# Designing a minibinder against a bacterial phosphatidylethanolamine-binding protein

The surface that the binder covered on this bacterial phosphatidylethanolamine-binding protein was mostly loops, with exposed tryptophan and leucine side chains, many backbone groups, and a neighboring site lined by aromatic strand residues. The starting 88-residue minibinder met the loops with its second and fourth helices and reached the aromatic site with its C-terminal tail.

Target sequence: MTIKSPAFEQNQSIPVLYTCEGDDINPSLVFSDIPENTKSLALIMSDPDAPRGTFTHWLIWNISPELTEIEENEWPEGAEQGLNDGGSLGYMGPCPGQGIHHYHFTLYALSKKLDVNSNIKKEGLEREIETCLIEKAELMGLYRRQN

Starting binder: QELEEEFENLSPEEREEAKEEYRDQVFMARAFRLIYRLAEKMNPEDREEFMRLFNEALANGLNARELYKFQRIAKQYVKRTHPPQRDD

Here is the predicted structure of the unmutated complex.
Amino acid sequence: MTIKSPAFEQNQSIPVLYTCEGDDINPSLVFSDIPENTKSLALIMSDPDAPRGTFTHWLIWNISPELTEIEENEWPEGAEQGLNDGGSLGYMGPCPGQGIHHYHFTLYALSKKLDVNSNIKKEGLEREIETCLIEKAELMGLYRRQN
Amino acid sequence: QELEEEFENLSPEEREEAKEEYRDQVFMARAFRLIYRLAEKMNPEDREEFMRLFNEALANGLNARELYKFQRIAKQYVKRTHPPQRDD
């Protein structure tokens, strides 16, 4: 299983459009080689370089295993989004104060759909994922504040 | 309380539909709460303009995905007076 973006390559800069300095919308993400027994996908975007510990930028789950792409600025049909650590719903783009931060998009293939509360936090979602995890894959992008 | 009793009288298919509707309602309430919190951060002129547009859209009926779009619009209004100062 792989996760890629047409907007940036692994270990390369995330375009400003997808950050707090741009429109703060999710980039397009493309999924390949999803395991055959997958019943749902989940994705967690995080920044481990934030000064107060790992910052959760995006929690999304119950993505259809037949979905091969999340389009730019899209809420996939049937998927559920949770609160990020900034207190908003869904995607919150990179917004580093100093230096280059590493933004991890971790895709999880699951053997079942999740039945969890919409205000679940990253740690709670990770515990639920662990009970039914088939495979995970990661895309990492970089960002430095330009202004 | 009353919703739980009604839920127990439903068929399995009706229960699944009721669960989805309840989650949509919880999502809608959170989206409203977040939008109102963002509006409180706007200067008074921008807040008045934003709330006029938002209330107009409410009168025509909003779904959860449209509320998500209004959340992002509200963030752009807040940026006019509060440039992002976060470190994440």

Every structure and binding outcome here was computed rather than measured. Substitutions always refer to the binder, and each variant was made from and compared with the incumbent, the best design up to that point.

## 1. L34I/D88R

Introducing L34I/D88R decreased the binder's predicted affinity, and the starting design stayed. Binder L34, in the second helix, had rested on target S88. The terminal D88 had packed against target F55 and H57 while its backbone hydrogen-bonded to H57, C95 and Y103. The variant could not be placed reliably. A long, cationic arginine may have fitted that site poorly, though neither substitution was tested alone.

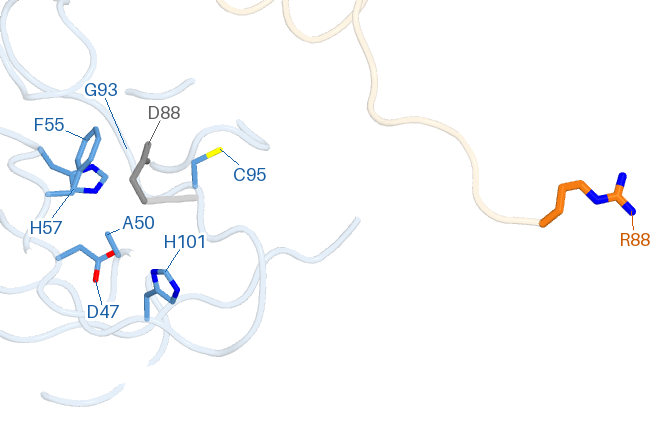
D88R laid onto the incumbent's pose near target F55, H57 and C95, with the old side chain gray, the new one orange and target residues blue. In every panel, a dashed line is a polar contact in that particular model; the text counts only contacts that most of the models share.

## 2. L34R/P84L

The L34R/P84L variant seemed, in the predictions, to bind less strongly than the incumbent and was dropped. It put a charge where leucine had touched target S88, and replaced the tail proline that lay against target C20 and hydrogen-bonded through its backbone to R145. Without a dependable model of the complex, the cause remained open.

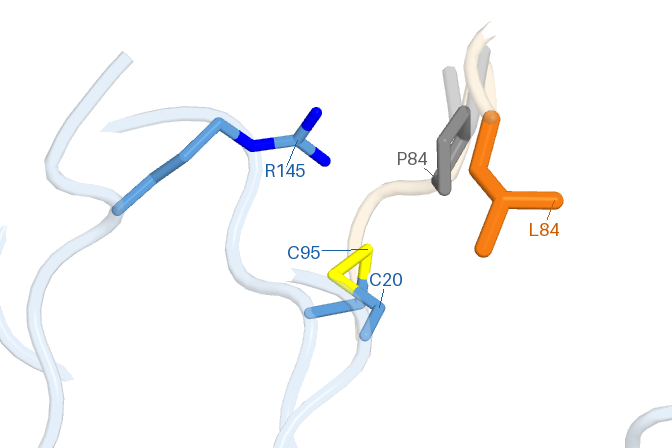
P84L beside target C20, C95 and R145.

## 3. R23Y/R65N/Q76N

R23Y/R65N/Q76N was annotated as affinity-reducing in the predictions and set aside. Binder R23 and Q76 had only grazed the target. Binder R65, in the fourth helix, had lain on target W75 and hydrogen-bonded to the backbone of W75 and P76. Asparagine has less reach, but no trustworthy pose emerged to show which substitution mattered.

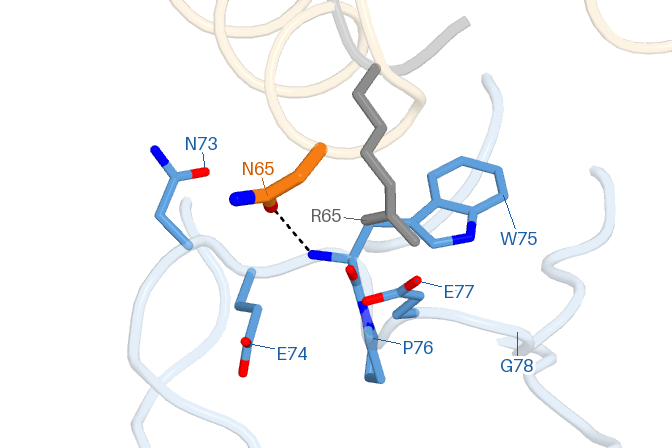
R65N near target W75, P76 and E77.

## 4. F27Y/K75I

What F27Y/K75I produced was essentially unaltered predicted binding, so the incumbent stood. In the second helix, binder Y27 kept phenylalanine's contact with target L89 and also reached W75. In the fourth, isoleucine could not replace K75's hydrogen bond to target S88. Binder R23 and R30 picked up contacts with target E80 and S118, respectively, so gains may have offset the loss.

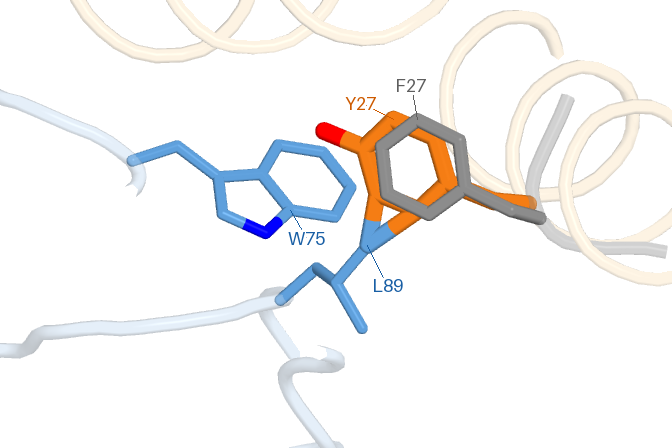
F27Y with target W75 and L89.

## 5. R30K/R65S/K79S

The R30K/R65S/K79S change was neutral for predicted binding and was not kept. Binder K30 engaged target L89, S118 and N119, where arginine had only brushed the surface. The serines gave up R65's hydrogen bonds to the target backbone at W75 and P76, and K79's at C20 and G22. Binder P84 also lost its contacts, while A64 settled on target W75. Neither long basic side chain appeared indispensable here.

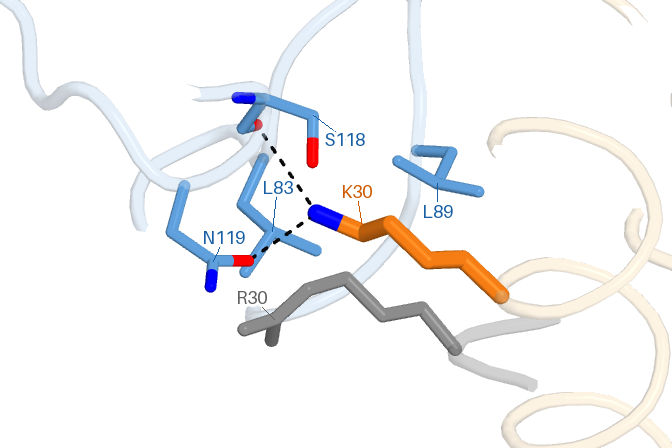
R30K among target L83, L89, S118 and N119.

## 6. R65I/D88N

Introducing R65I/D88N increased predicted affinity, and this variant became the incumbent. Binder I65 lost arginine's hydrogen bonds but still packed on target W75, and binder A64 and L67 gained contacts with target W75 and L89, respectively. Binder N88 reproduced the aspartate's contacts. Removing a negative charge near target D47 may have helped, as may the extra nonpolar packing; the two could not be separated.

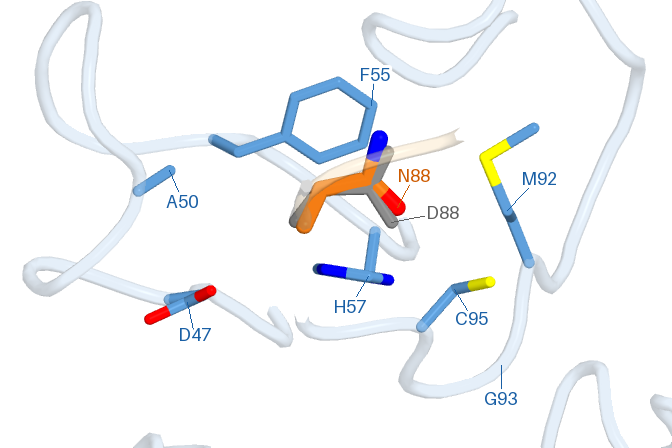
D88N near target D47, F55, H57 and C95.

## 7. N43L/I65R

The N43L/I65R variant appeared to bind less strongly than the incumbent in the predictions and was discarded. Binder loop position 43 made no lasting target contact with either residue. The restored R65 regained its hydrogen bonds and formed a salt bridge with target E77, while binder F27 lost target N119 and L67 lost L89. The contacts did not clearly explain the decline, and an effect of N43L on the binder's own fold remained possible.

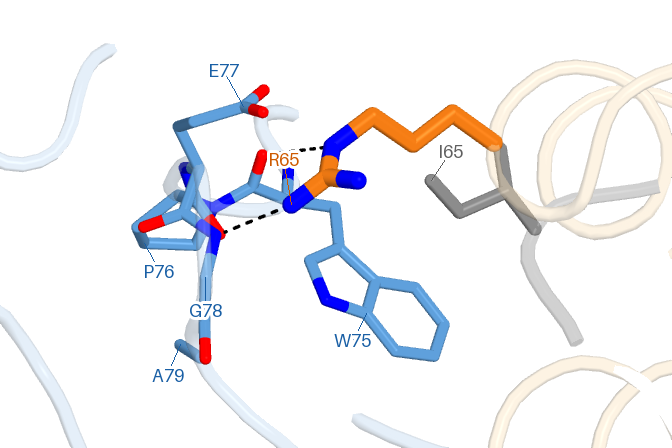
I65R beside target W75, P76 and E77.

## 8. R30G/R72G

The predicted annotation for R30G/R72G was strongly affinity-reducing, and the incumbent remained. Binder R30 had packed on target L83 and N119 and hydrogen-bonded to the latter, while R72 had hydrogen-bonded to the backbone of target D23. No reliable pose was found. Glycine removes the side chain and favors helices poorly, so both interface helices may have been weakened.

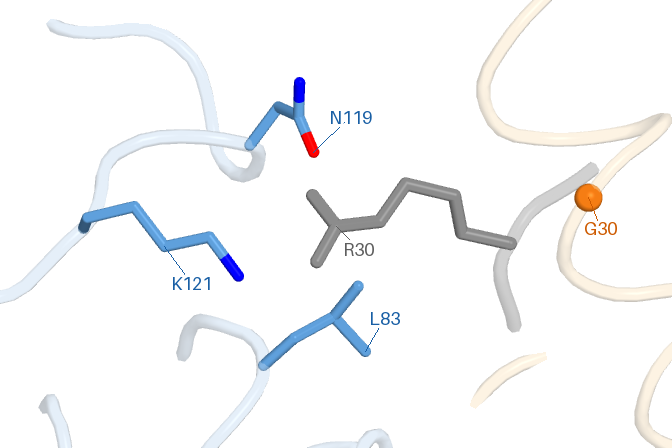
R30G laid onto the incumbent's pose near target L83, N119 and K121.

## 9. R30L/L34F/P84I

R30L/L34F/P84I produced tighter predicted binding and was carried forward. Binder L30 kept the packing on target L83, giving up the hydrogen bond to N119 but removing a positive charge close to target K121. Binder F34 covered target G87 as well as S88. In the tail, I84 packed on target C20 and E21 without proline's backbone bond to R145. Less repulsion and broader packing were plausible causes, though no single substitution could be credited.

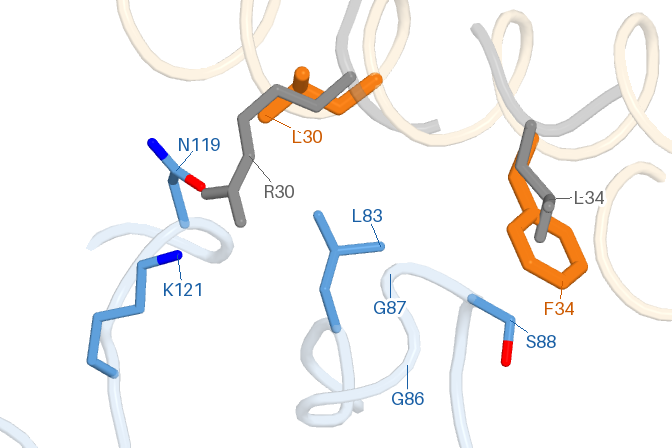
R30L and L34F with target L83, G87, S88, N119 and K121.

## 10. D24S/K79Y

The D24S/K79Y change hurt predicted binding severely and was rejected. Binder D24 had hardly touched target N117, whereas K79 had hydrogen-bonded to the backbone of target E21 and G22. The variant had no convincing placement. Since serine at 79 had been tolerated in variant 5, crowding by the ring seemed likelier than the lost bonds alone, although D24S may have contributed.

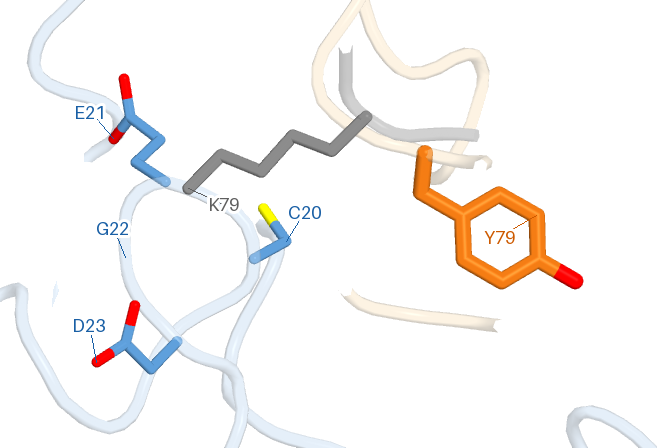
K79Y against target C20, E21, G22 and D23.

## 11. Q71M/I84E/N88F

Introducing Q71M/I84E/N88F lowered predicted affinity, leaving the incumbent in place. Binder M71, in the fourth helix, still touched target L89 but lost glutamine's hydrogen bond to its backbone and the contact with S88. Binder E84 lost target C20 and E21, perhaps repelled by the latter. Binder F88 packed on target M92 and C95 but let go of F55, H57 and Y103. New salt bridges from binder K19 and R23 to target D115 and E80 apparently did not compensate.

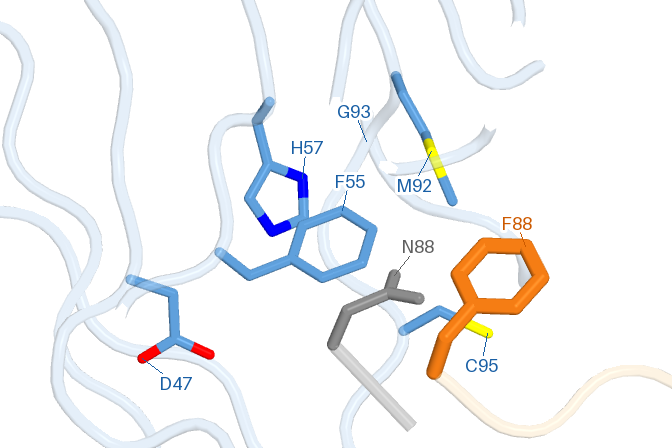
N88F among target F55, H57, M92 and C95.

## 12. Y68W/N88M

The Y68W/N88M variant was predicted to bind far less strongly than the incumbent and was abandoned. Binder Y68, in the fourth helix, had sat against target W75, L89 and G90; tryptophan lost G90 and spread toward N73 and E74. Binder M88 added packing on target M92 and C95 but lost the backbone hydrogen bond to H57. The binder shifted, and its R23 and F27 shed contacts, suggesting that the larger side chains did not fit the earlier arrangement.

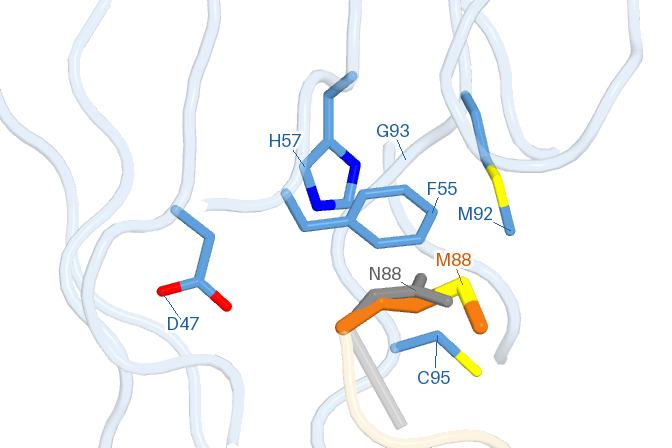
N88M among target F55, H57, M92 and C95.

## 13. L30T/R86E

L30T/R86E was annotated as affinity-neutral in the predictions and was not adopted. Binder T30 touched target L83 as leucine had. In the tail, E86 kept contact with target C95 and R145 but lost arginine's salt bridge to D24, packing on M92 and hydrogen bond to G93. Binder E20 gained a hydrogen bond to target N117, and N88 lost one to H57. The contacts did not explain why the charge reversal cost so little.

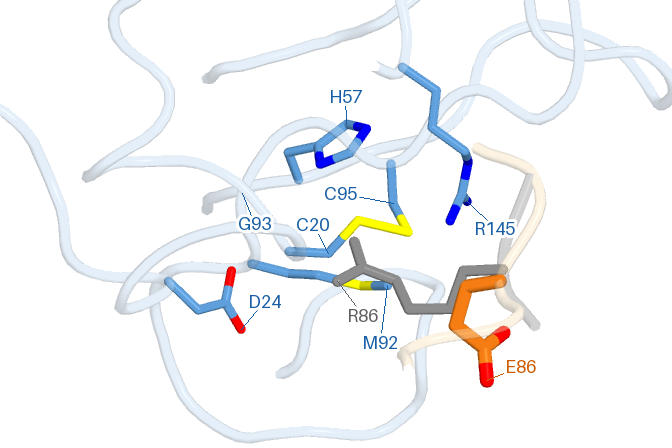
R86E near target D24, M92, G93, C95 and R145.

## 14. I65M/R72Y/K79F

What I65M/R72Y/K79F produced was much weaker predicted binding, so the incumbent stayed. All three positions lay along the fourth helix, where I65 had met target W75, R72 had met N73, and K79 had hydrogen-bonded to the backbone of E21 and G22. The complex could not be modelled with confidence. An aromatic residue at 79 again accompanied a large loss, consistent with crowding, but again it came with other substitutions.

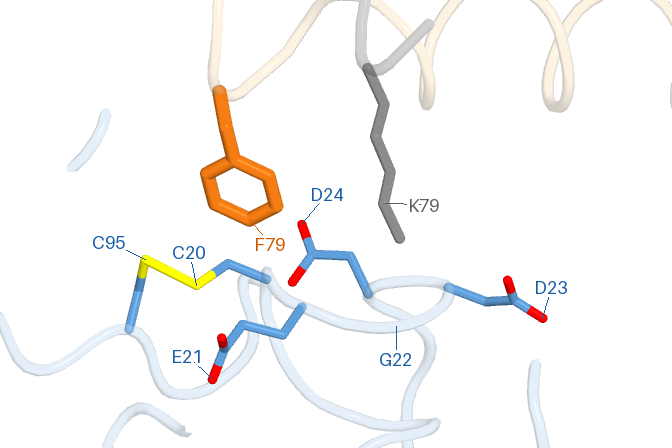
K79F laid onto the incumbent's pose near target C20, E21, G22 and D23.

## 15. R23I/K75R

The R23I/K75R change made no appreciable difference to predicted binding and was not retained. Binder I23 touched target N117 just as arginine had. Binder R75 preserved lysine's salt bridge with target D24 and added a hydrogen bond to S88. Together with variant 4, this suggested that position 75 tolerated quite different side chains.

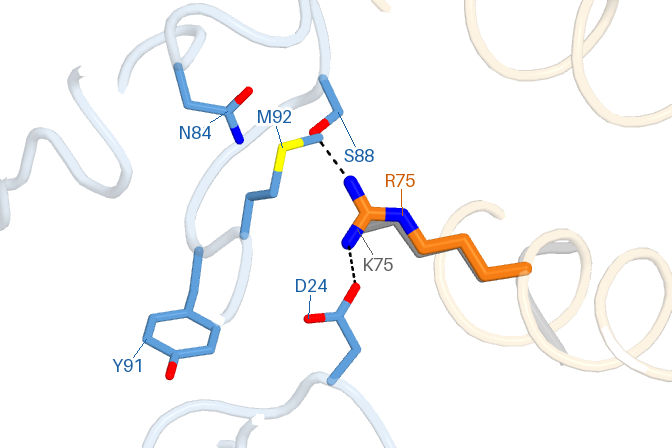
K75R with target D24, S88 and Y91.

## 16. F34I/I65R

Introducing F34I/I65R greatly increased predicted affinity, and the variant replaced the incumbent. Binder I34 packed on target S88 and L89 instead of G87 and S88. Binder R65 kept the packing on target W75 and added hydrogen bonds to the backbone of W75 and P76 and a salt bridge to E77. Binder R23 moved from target N117 to E80 and D115.

A compact hydrophobic residue beside the exposed leucine and a cation beside the acidic loop made chemical sense. Yet I34 and R65 had both appeared in the weaker variant 1, and I65R in variant 7, so any benefit seemed to depend on the rest of the sequence.

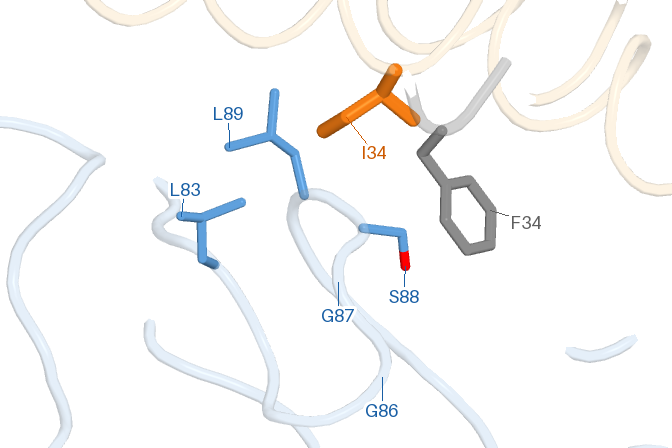
F34I beside target G87, S88 and L89.

## 17. E17K/I84P

The E17K/I84P variant seemed, by prediction, to bind about as strongly as the incumbent, which was kept. Binder position 17, in the second helix, had no persistent target contact with either charge. Binder P84 packed on target C20 as isoleucine had and restored the backbone hydrogen bond to R145. Either residue appeared adequate there.

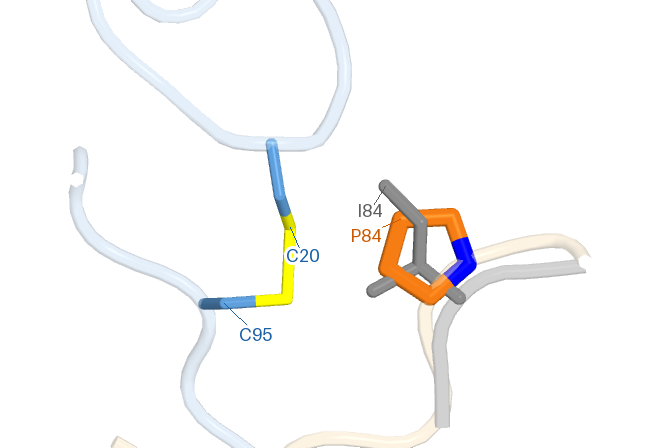
I84P with target C20 and C95.

## 18. Y68D/N88D

The predicted annotation for Y68D/N88D was strongly affinity-reducing, and the variant was discarded. Binder Y68 had packed on target W75 and G90 and hydrogen-bonded to the backbone of Y91, while N88 had occupied the site at target F55 and H57. No credible pose was obtained. Aspartate at 88 had been compatible with the starting complex, so replacing the tyrosine ring with a short, charged group was the likelier cause.

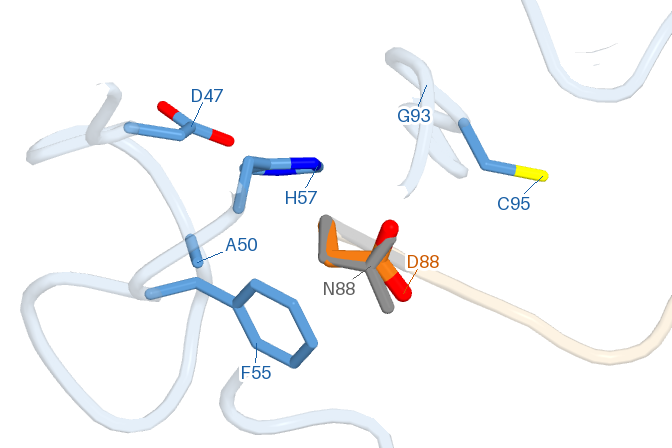
N88D near target D47, F55, H57 and C95.

## What the predictions favored

The best design overall was variant 16, which differed from the start by R30L/L34I/P84I/D88N. It was predicted to bind far better than the starting design, with a confidently modelled interface.

Final binder: QELEEEFENLSPEEREEAKEEYRDQVFMALAFRIIYRLAEKMNPEDREEFMRLFNEALANGLNARELYKFQRIAKQYVKRTHPIQRDN

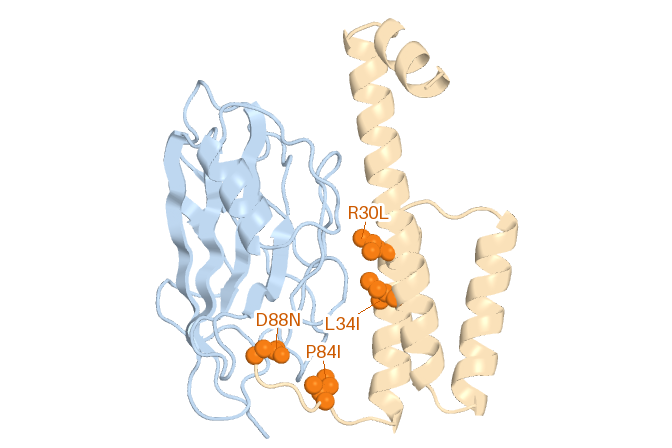
The final complex, with the target pale blue, the binder pale orange and side chains that differ from the start as orange spheres.

Because substitutions always came in groups, these preferences were inferences. The predictions favored nonpolar coverage of target W75 and L89, supplied by binder F27, L30 and I34 in the second helix and Y68 in the fourth. Tyrosine at 68 combined packing with a hydrogen bond to the target backbone, as did glutamine at 71, and no variant replacing either kept pace.

Around this patch, the favored design placed long, basic side chains against acidic residues and exposed backbone: binder R23 at target E80 and D115, R65 at W75 through E77, K79 at C20 and G22, and R86 at D24 and G93. Each could be replaced in some setting without a net predicted loss.

In the tail, the predictions favored isoleucine or proline at 84 against target C20. They also favored a small polar residue at 88, preferably asparagine, packed on target F55 and H57 with its backbone bonded to C95 and Y103.

The choices to avoid, all seen in variants with weaker predicted binding, were large side chains at binder position 88, tryptophan or aspartate at 68, aromatic rings at 72 or 79, arginine at 34, glutamate at 84, and glycines in the interface helices.